# A minibinder against a cyclophilin-like protein from Bacilli

A methionine on one of the target's strands lies at the middle of this site, with aromatic and acidic side chains around it. The target is a cyclophilin-like domain-containing protein from Bacilli, possibly a single domain of it, and the binder is a 78-residue miniprotein. All structures and binding changes described here are computational predictions, not experimental observations.

Target sequence: MSKILLTVNGETFRATLESNHAVEAFLNRLPIVIKMNEMNGNEKYYDFSEGFPTESERVDRVKSGELMLFGSNTLVLFYKNFSTAYTYTRLGALDNLSNLAKVLGRKDVSVKIEQE

Starting binder: GIVRVRIKRKPDEVASYEVKKKVYQYIRNLGYEQDEVRIEREGNSLILIISEKMYNELKEKLEKLKDKFPEILEVEVL

A model of the two together, with the target as the first chain:
């Protein structure tokens, strides 16, 4: 399983990725620095200009630290636990969540993403 | 108190997520904090959940959301 590093506001989080075609395509885009948009006090998202292969599924509940793809081109990092009716392609999850919400902050945030 | 505002949008799941993104960003750009606004999906509608104070400040802007975002079909206070 592939590992990536997300660096946000000077803090680095390791994530473990799933094994699927969306992850394979995502890894080929790295390294990147993206400005993720804040939404709903529970997620940050970024719209890629070019889409990915998808394997959308019902997830019912999301957990803080999960990385998912919505539709073909929206990367989502969740930072709260909650129920959802939306479908996503699972990409992976952060290995450690210490202070994730505080580190991400209340606004849009720049995130550096690279393979470990 | 809490005010619930129904935002009817096109019945497509992608459009639902797009409307959620657009409405949330619009309200945040007006200067409201992340814990002052929540948007939940209810069938083919989104439900904006805000305080009465916030609703009174925003009600004209909320009525005009359908003029601002073509994906929005109707806005209704519950």
């Amino acid at each position: 399983m592939s590992k990536i590093l997300l660096t946000v506001n000077g803090e680095t989080f390791r994530a473990t990725l799933e094994s699927n075609h969306a992850v394979e395509a995502f890894l080929n885009r790295l390294p990147i620095v993206i400005k993720m948009n804040e939404m709903n006090g529970n997620e940050k998202y970024y719209d890629f200009s070019e889409g990915f292969p998808t394997e959308s599924e019902r997830v019912d509940r999301v957990k803080s630290g999960e990385l998912m793809l919505f539709g073909s081109n929206t990367l989502v990092l969740f930072y709260k636990n909650f129920s959802t009716a939306y479908t996503y392609t699972r990409l992976g999850a952060l290995d450690n969540l210490s202070n994730l919400a505080k580190v991400l902050g209340r606004k849009d945030v720049s995130v550096k993403i690279e393979q470990e | 108190g809490i005010v619930r505002v129904r935002i009817k949008r096109k019945p497509d799941e992608v459009a639902s997520y797009e409307v959620k993104k657009k409405v949330y960003q619009y309200i945040r750009n007006l200067g409201y904090e992340q814990d002052e606004v929540r948007i939940e999906r209810e069938g083919n509608s989104l439900i904006l959940i805000i305080s009465e104070k916030m609703y009174n400040e925003l009600k004209e802007k909320l009525e005009k959301l359908k003029d601002k975002f073509p994906e929005i079909l109707e806005v209704e206070v519950l």

The binder lays its first helix across the site, with Tyr17, Lys20, Lys21 and Tyr24 gathered around target Met39, while its second strand meets target Asn40. Each mutant makes one replacement in the current lead, the best design up to that point, and is judged against it.

## The helix centre and its flanks

If phenylalanine is put in place of Tyr17, the binder is predicted to bind worse. Both rings rest against target Met39, Phe70 and Tyr86, but phenylalanine gives up the hydrogen bond to target Glu43 and the contact with target Tyr88. The hydroxyl probably helps by pairing with an acid beside a largely hydrophobic patch.

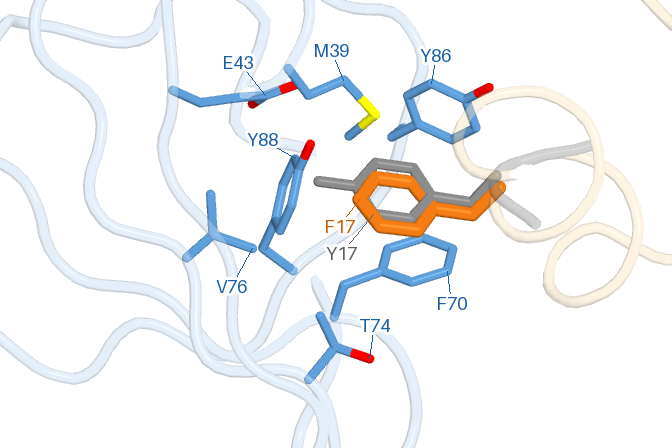
Phenylalanine (orange) in place of Tyr17 (gray), with target residues including Met39, Glu43 and Phe70 in blue. Throughout, dashed lines are the polar contacts of just the one model drawn; the text counts only contacts that most of the models share.

Serine in place of Gln34, in a binder loop, is expected to leave binding about as it is. Glutamine leans on target Arg106, whereas serine meets target Glu38, so one peripheral contact may simply offset another. Gln34 stays.

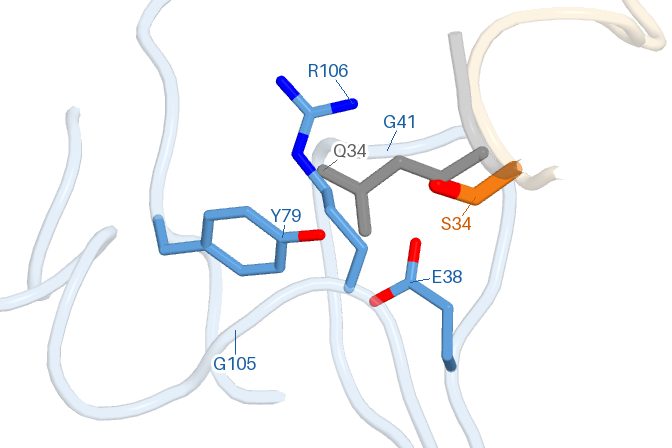
Serine in place of Gln34, with target Glu38, Tyr79 and Arg106.

The binder bearing leucine in place of Ile39 is modelled to engage the target less tightly than the current lead does. This second-strand residue bonds to target Asn40 through its backbone in both versions, so the contacts do not explain the loss. Isoleucine's greater preference for strands may matter.

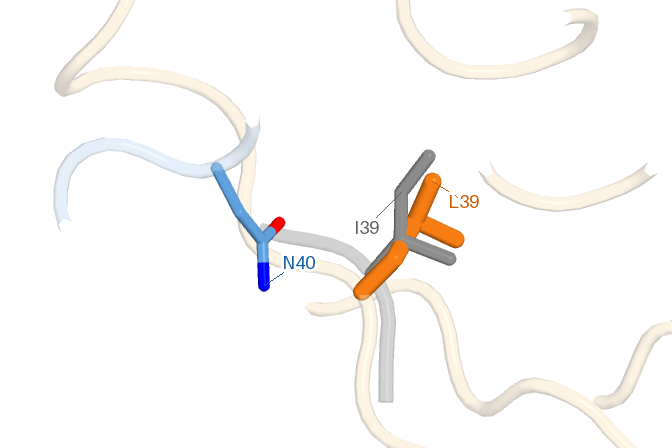
Leucine in place of Ile39, beside target Asn40.

The mutant with alanine in place of Tyr17 loses a great deal of predicted affinity, and no reliable bound arrangement emerges. A methyl group cannot cover target Met39, Phe70, Tyr86 and Tyr88 as tyrosine does. Set beside the milder loss with phenylalanine, this suggests that the ring anchors the helix.

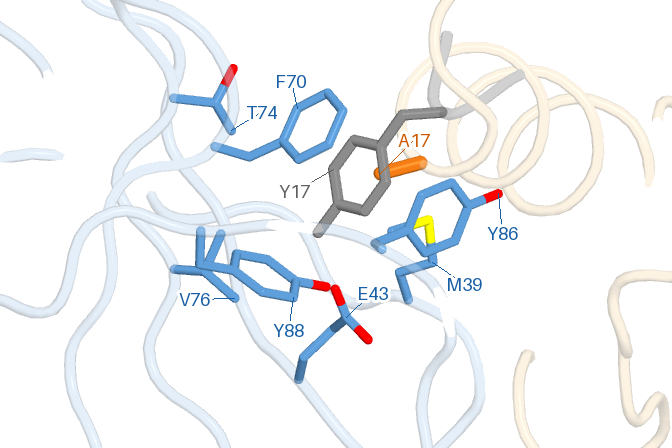
Alanine in place of Tyr17, laid onto the earlier pose, with target Met39, Phe70, Tyr86 and Tyr88.

With lysine in place of Arg38, on the second strand, the binder is predicted to bind about equally well. Either side chain only grazes target Asn40, and the positive charge is conserved, so little changes at the interface.

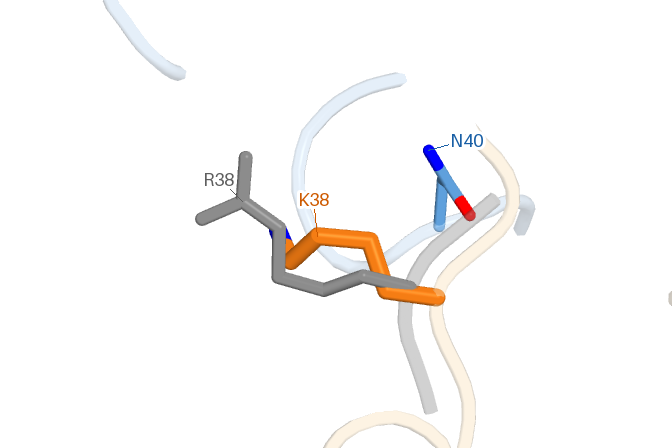
Lysine in place of Arg38, near target Asn40.

Asparagine in place of Ser16, on the first helix, is expected to make no real difference to binding. It keeps the hydrogen bond to target Tyr86 and adds packing against that residue, while binder Gln34 gains a hydrogen bond to target Tyr79. Another small polar side chain seems acceptable here, but the starting design remains the current lead.

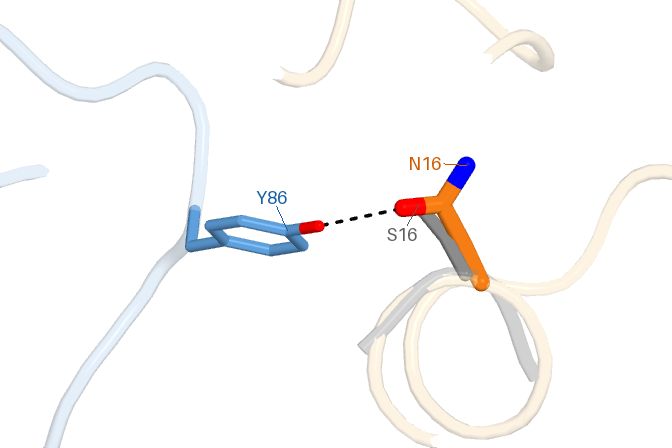
Asparagine in place of Ser16, beside target Tyr86.

## The scaffold and the edge of target Met39

The binder with proline in place of Val37 is predicted to hold the target more tightly, and it becomes the current lead. Both residues merely brush target Asn40 from the loop before the second strand. Elsewhere, binder Arg28 gains a salt bridge to target Asp108, and binder Gln34 leaves target Arg106. Proline restricts the backbone and may settle the loop in a way that favors this seating.

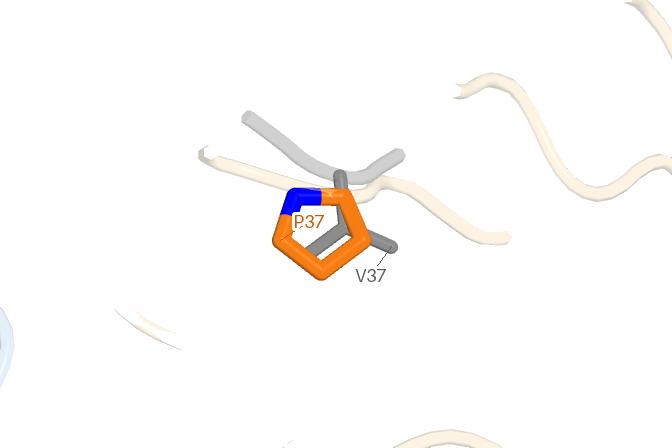
Proline in place of Val37, with no target residue near enough to draw.

The mutant with histidine in place of Lys20 suffers a large drop in computed affinity. Lysine lies along target Met39 and Tyr86, but histidine keeps only Met39, and binder Ser16 also loses its packing against Tyr86. New links from binder Gln25 to the target Glu38 backbone and from binder Glu36 to target Arg106 do not compensate. A short, mostly neutral ring seems a poor substitute for a long, flexible cation.

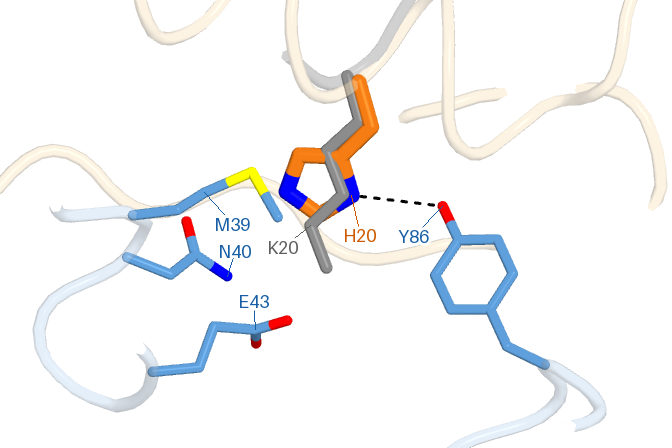
Histidine in place of Lys20, with target Met39, Asn40, Glu43 and Tyr86.

If histidine goes in place of Arg9, the binder is predicted to bind far better, and this replacement joins Pro37 in the current lead. Neither residue makes a lasting target contact from its place on the first strand. Binder Tyr24 gains packing against target Glu38, but that hardly accounts for so large a gain, which is presumably indirect.

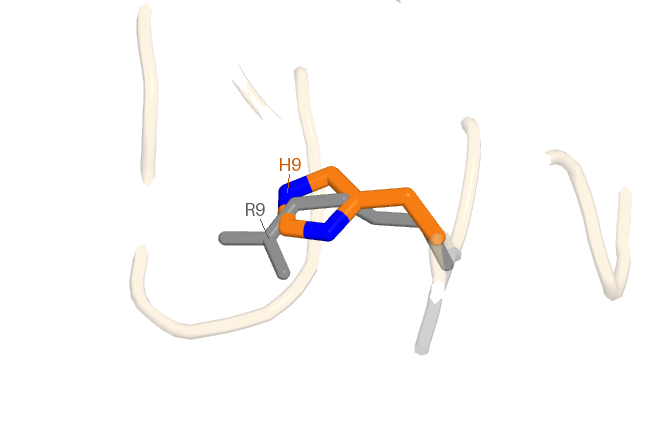
Histidine in place of Arg9, with no target residue close enough to show.

## The polar border of the site

Phenylalanine in place of Tyr24 is expected to leave binding essentially unchanged. The ring still sits on target Glu38, Met39 and Asn40, although hydrogen bonds to the target's Asn40 backbone and Arg106 disappear. Packing appears to be the main contribution at this helix position, unlike binder position 17, where the same replacement has a cost. Tyr24 is retained.

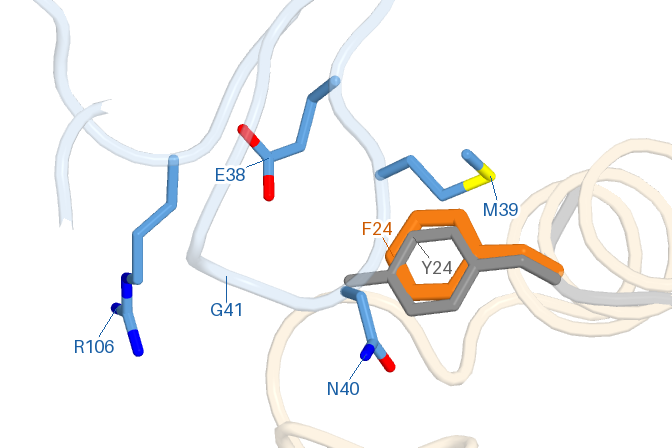
Phenylalanine in place of Tyr24, with target Glu38, Met39, Asn40 and Arg106.

The binder bearing arginine in place of Lys20 is modelled to engage about as tightly as the current lead. By now the lysine forms a salt bridge with target Glu43 as well as touching target Met39 and Tyr86, and arginine does likewise. Binder Tyr17 meanwhile trades target Met39 for Tyr88. Length and positive charge plausibly explain why arginine is tolerated where histidine is not. Lysine stays.

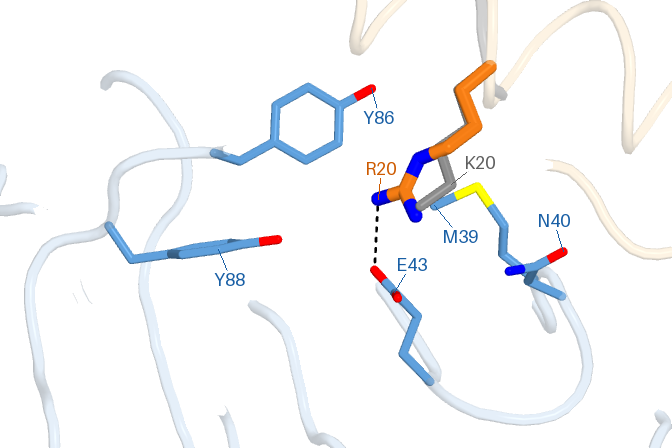
Arginine in place of Lys20, with target Met39, Glu43, Tyr86 and Tyr88.

The mutant with isoleucine in place of Glu36 loses predicted affinity. The loop glutamate rests against target Arg106, which isoleucine scarcely reaches. An acid probably suits this positively charged neighbor better than a branched hydrocarbon does.

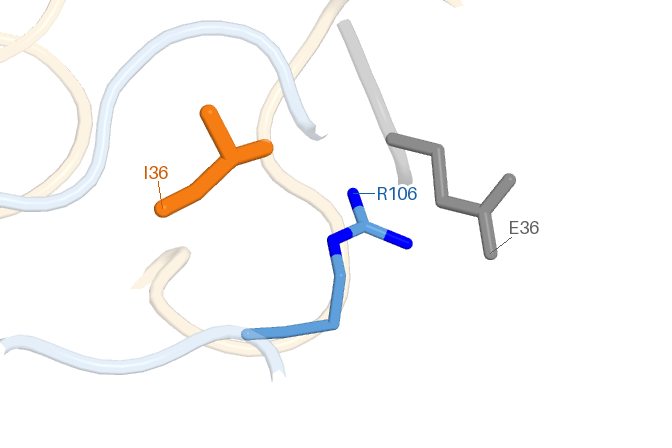
Isoleucine in place of Glu36, near target Arg106.

With isoleucine in place of Lys21, the binder is predicted to bind far worse. From the first helix, lysine runs along target Met39 and Tyr45, forms a salt bridge with target Asp47 and donates a hydrogen bond to target Thr74. Isoleucine holds no consistent contact, and the binder shifts on the target. Hydrophobic bulk alone apparently cannot stand in for a long chain with a charged tip.

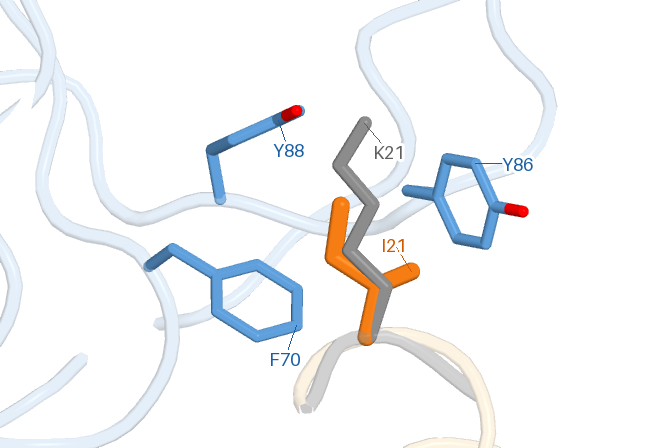
Isoleucine in place of Lys21, the old binder laid onto the new pose, with target Phe70, Tyr86 and Tyr88.

Asparagine in place of Lys21 is expected to weaken binding severely, and the binder can no longer be placed with confidence. Asparagine is polar, but short and uncharged. Together with isoleucine, it suggests that this position must deliver a positive charge to target Asp47 while covering the surface on the way.

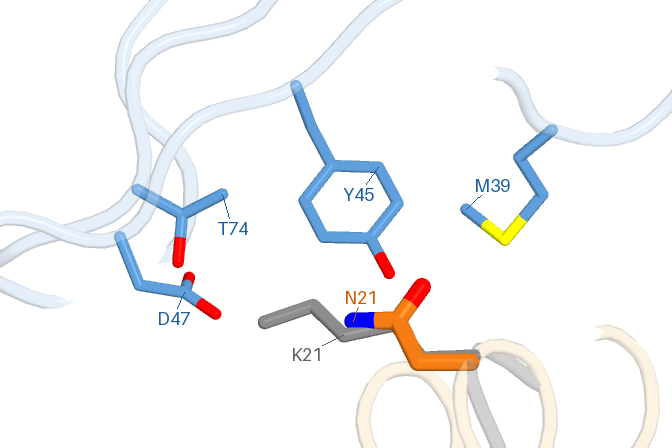
Asparagine in place of Lys21, laid onto the earlier pose, with target Met39, Tyr45, Asp47 and Thr74.

## The target's Tyr86 loop

The binder with methionine in place of Ser16 is computed to engage far less tightly than the current lead. Serine both touches and hydrogen-bonds to target Tyr86, whereas methionine ends up against target Asp47 in a different binding arrangement. Since asparagine is tolerated, the likely trouble is added length, loss of the hydrogen bond, or both.

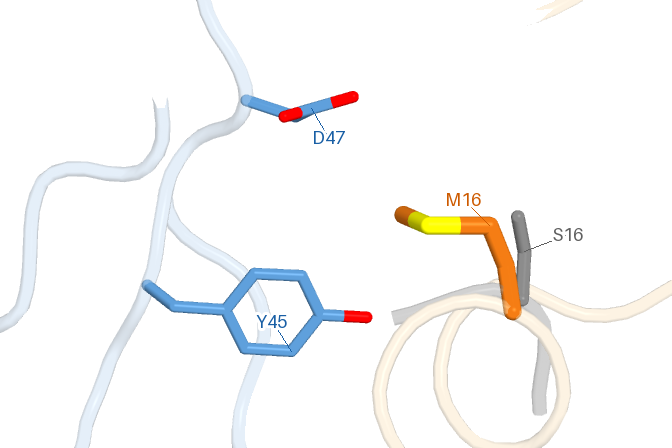
Methionine in place of Ser16, the old binder laid onto the new pose, with target Tyr45 and Asp47.

The mutant with glutamine in place of Glu13, early in the first helix, roughly keeps its predicted affinity. It loses the contact with target Phe70 and the bond to the side chain of target Thr87, but still lies against Tyr86 and Thr87 and bonds to the latter's backbone. The negative charge seems dispensable, though Glu13 stays in the current lead.

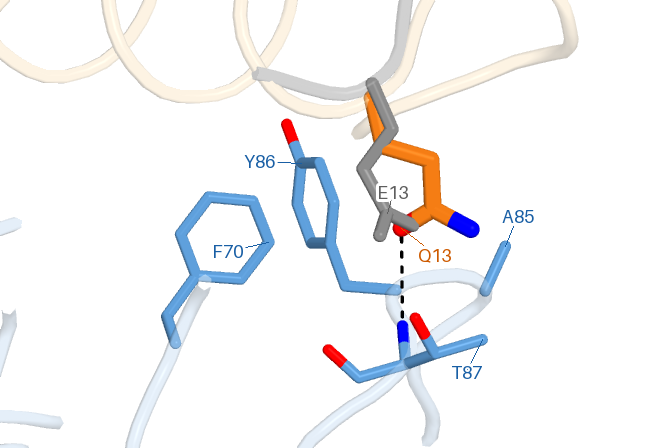
Glutamine in place of Glu13, with target Phe70, Ala85, Tyr86 and Thr87.

## Around target Glu38 and Asn40

If asparagine is put in place of Arg38, the binder is predicted to bind about as well. Arginine now hydrogen-bonds to the backbone of target Asn40, a residue that asparagine only skims. As with lysine earlier, the side chain at this strand position appears to matter little, and the replacement is not kept.

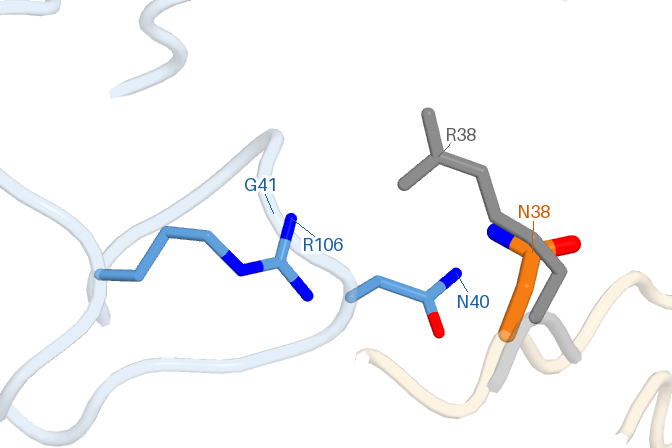
Asparagine in place of Arg38, with target Asn40, Gly41 and Arg106.

Lysine in place of Arg28 is expected to improve binding, and it is carried forward with Pro37 and His9. This helix residue keeps its salt bridge to target Asp108 and adds a hydrogen bond to the backbone of target Glu38, while binder Lys20 comes off target Tyr86. The compact amine may fit between these partners more easily than arginine's broad guanidinium group.

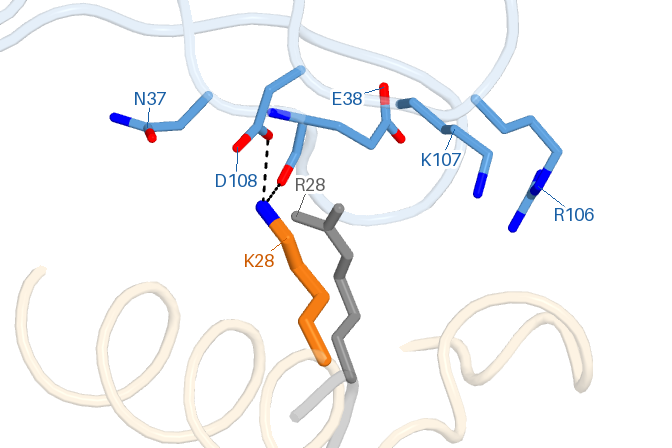
Lysine in place of Arg28, with target Asn37, Glu38 and Asp108.

The binder bearing valine in place of Lys20 is modelled to engage less tightly than the current lead. Valine still touches target Met39 but loses the contact with target Asn40 and the salt bridge to target Glu43. Binder Tyr24 also loses its bond to the Asn40 backbone, and new packing of binder Arg41 against target Ala85 does not make up the difference. Histidine, arginine and valine together point to a need for reach and positive charge.

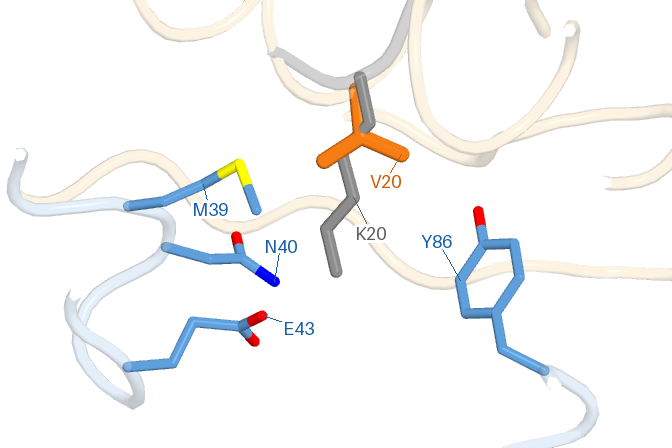
Valine in place of Lys20, with target Met39, Asn40, Glu43 and Tyr86.

## The interface as a whole

The best design has histidine in place of Arg9, lysine in place of Arg28 and proline in place of Val37. It is predicted to bind far better than the start, with a confidently modelled interface.

Final binder: GIVRVRIKHKPDEVASYEVKKKVYQYIKNLGYEQDEPRIEREGNSLILIISEKMYNELKEKLEKLKDKFPEILEVEVL

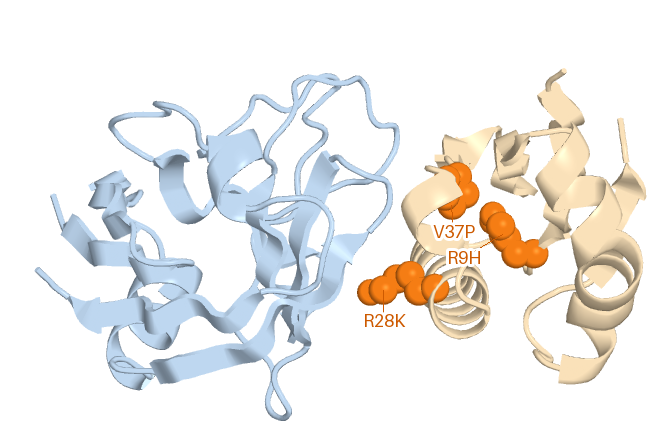
The final complex, with the target pale blue, the binder pale orange and side chains that differ from the start as orange spheres.

The predictions favor a helix that surrounds target Met39 with aromatic rings and offers long cations to the nearby acids. On the binder, that means tyrosine at 17, although its bond to target Glu43 is absent from the final model, and tyrosine or phenylalanine at 24. Lysine or arginine at 20 serves target Glu43, lysine at 21 serves target Asp47, and lysine at 28 serves target Asp108.

Around that core, the models favor glutamate or glutamine at binder position 13, a small hydrogen-bonding residue at 16, glutamate at 36 and isoleucine at 39. His9 and Pro37 are worth keeping despite little or no target contact, while positions 34 and 38 tolerate the polar replacements tried. The predictions argue most strongly against removing the ring at 17, putting methionine at 16, and placing shorter, uncharged side chains at 20 or 21.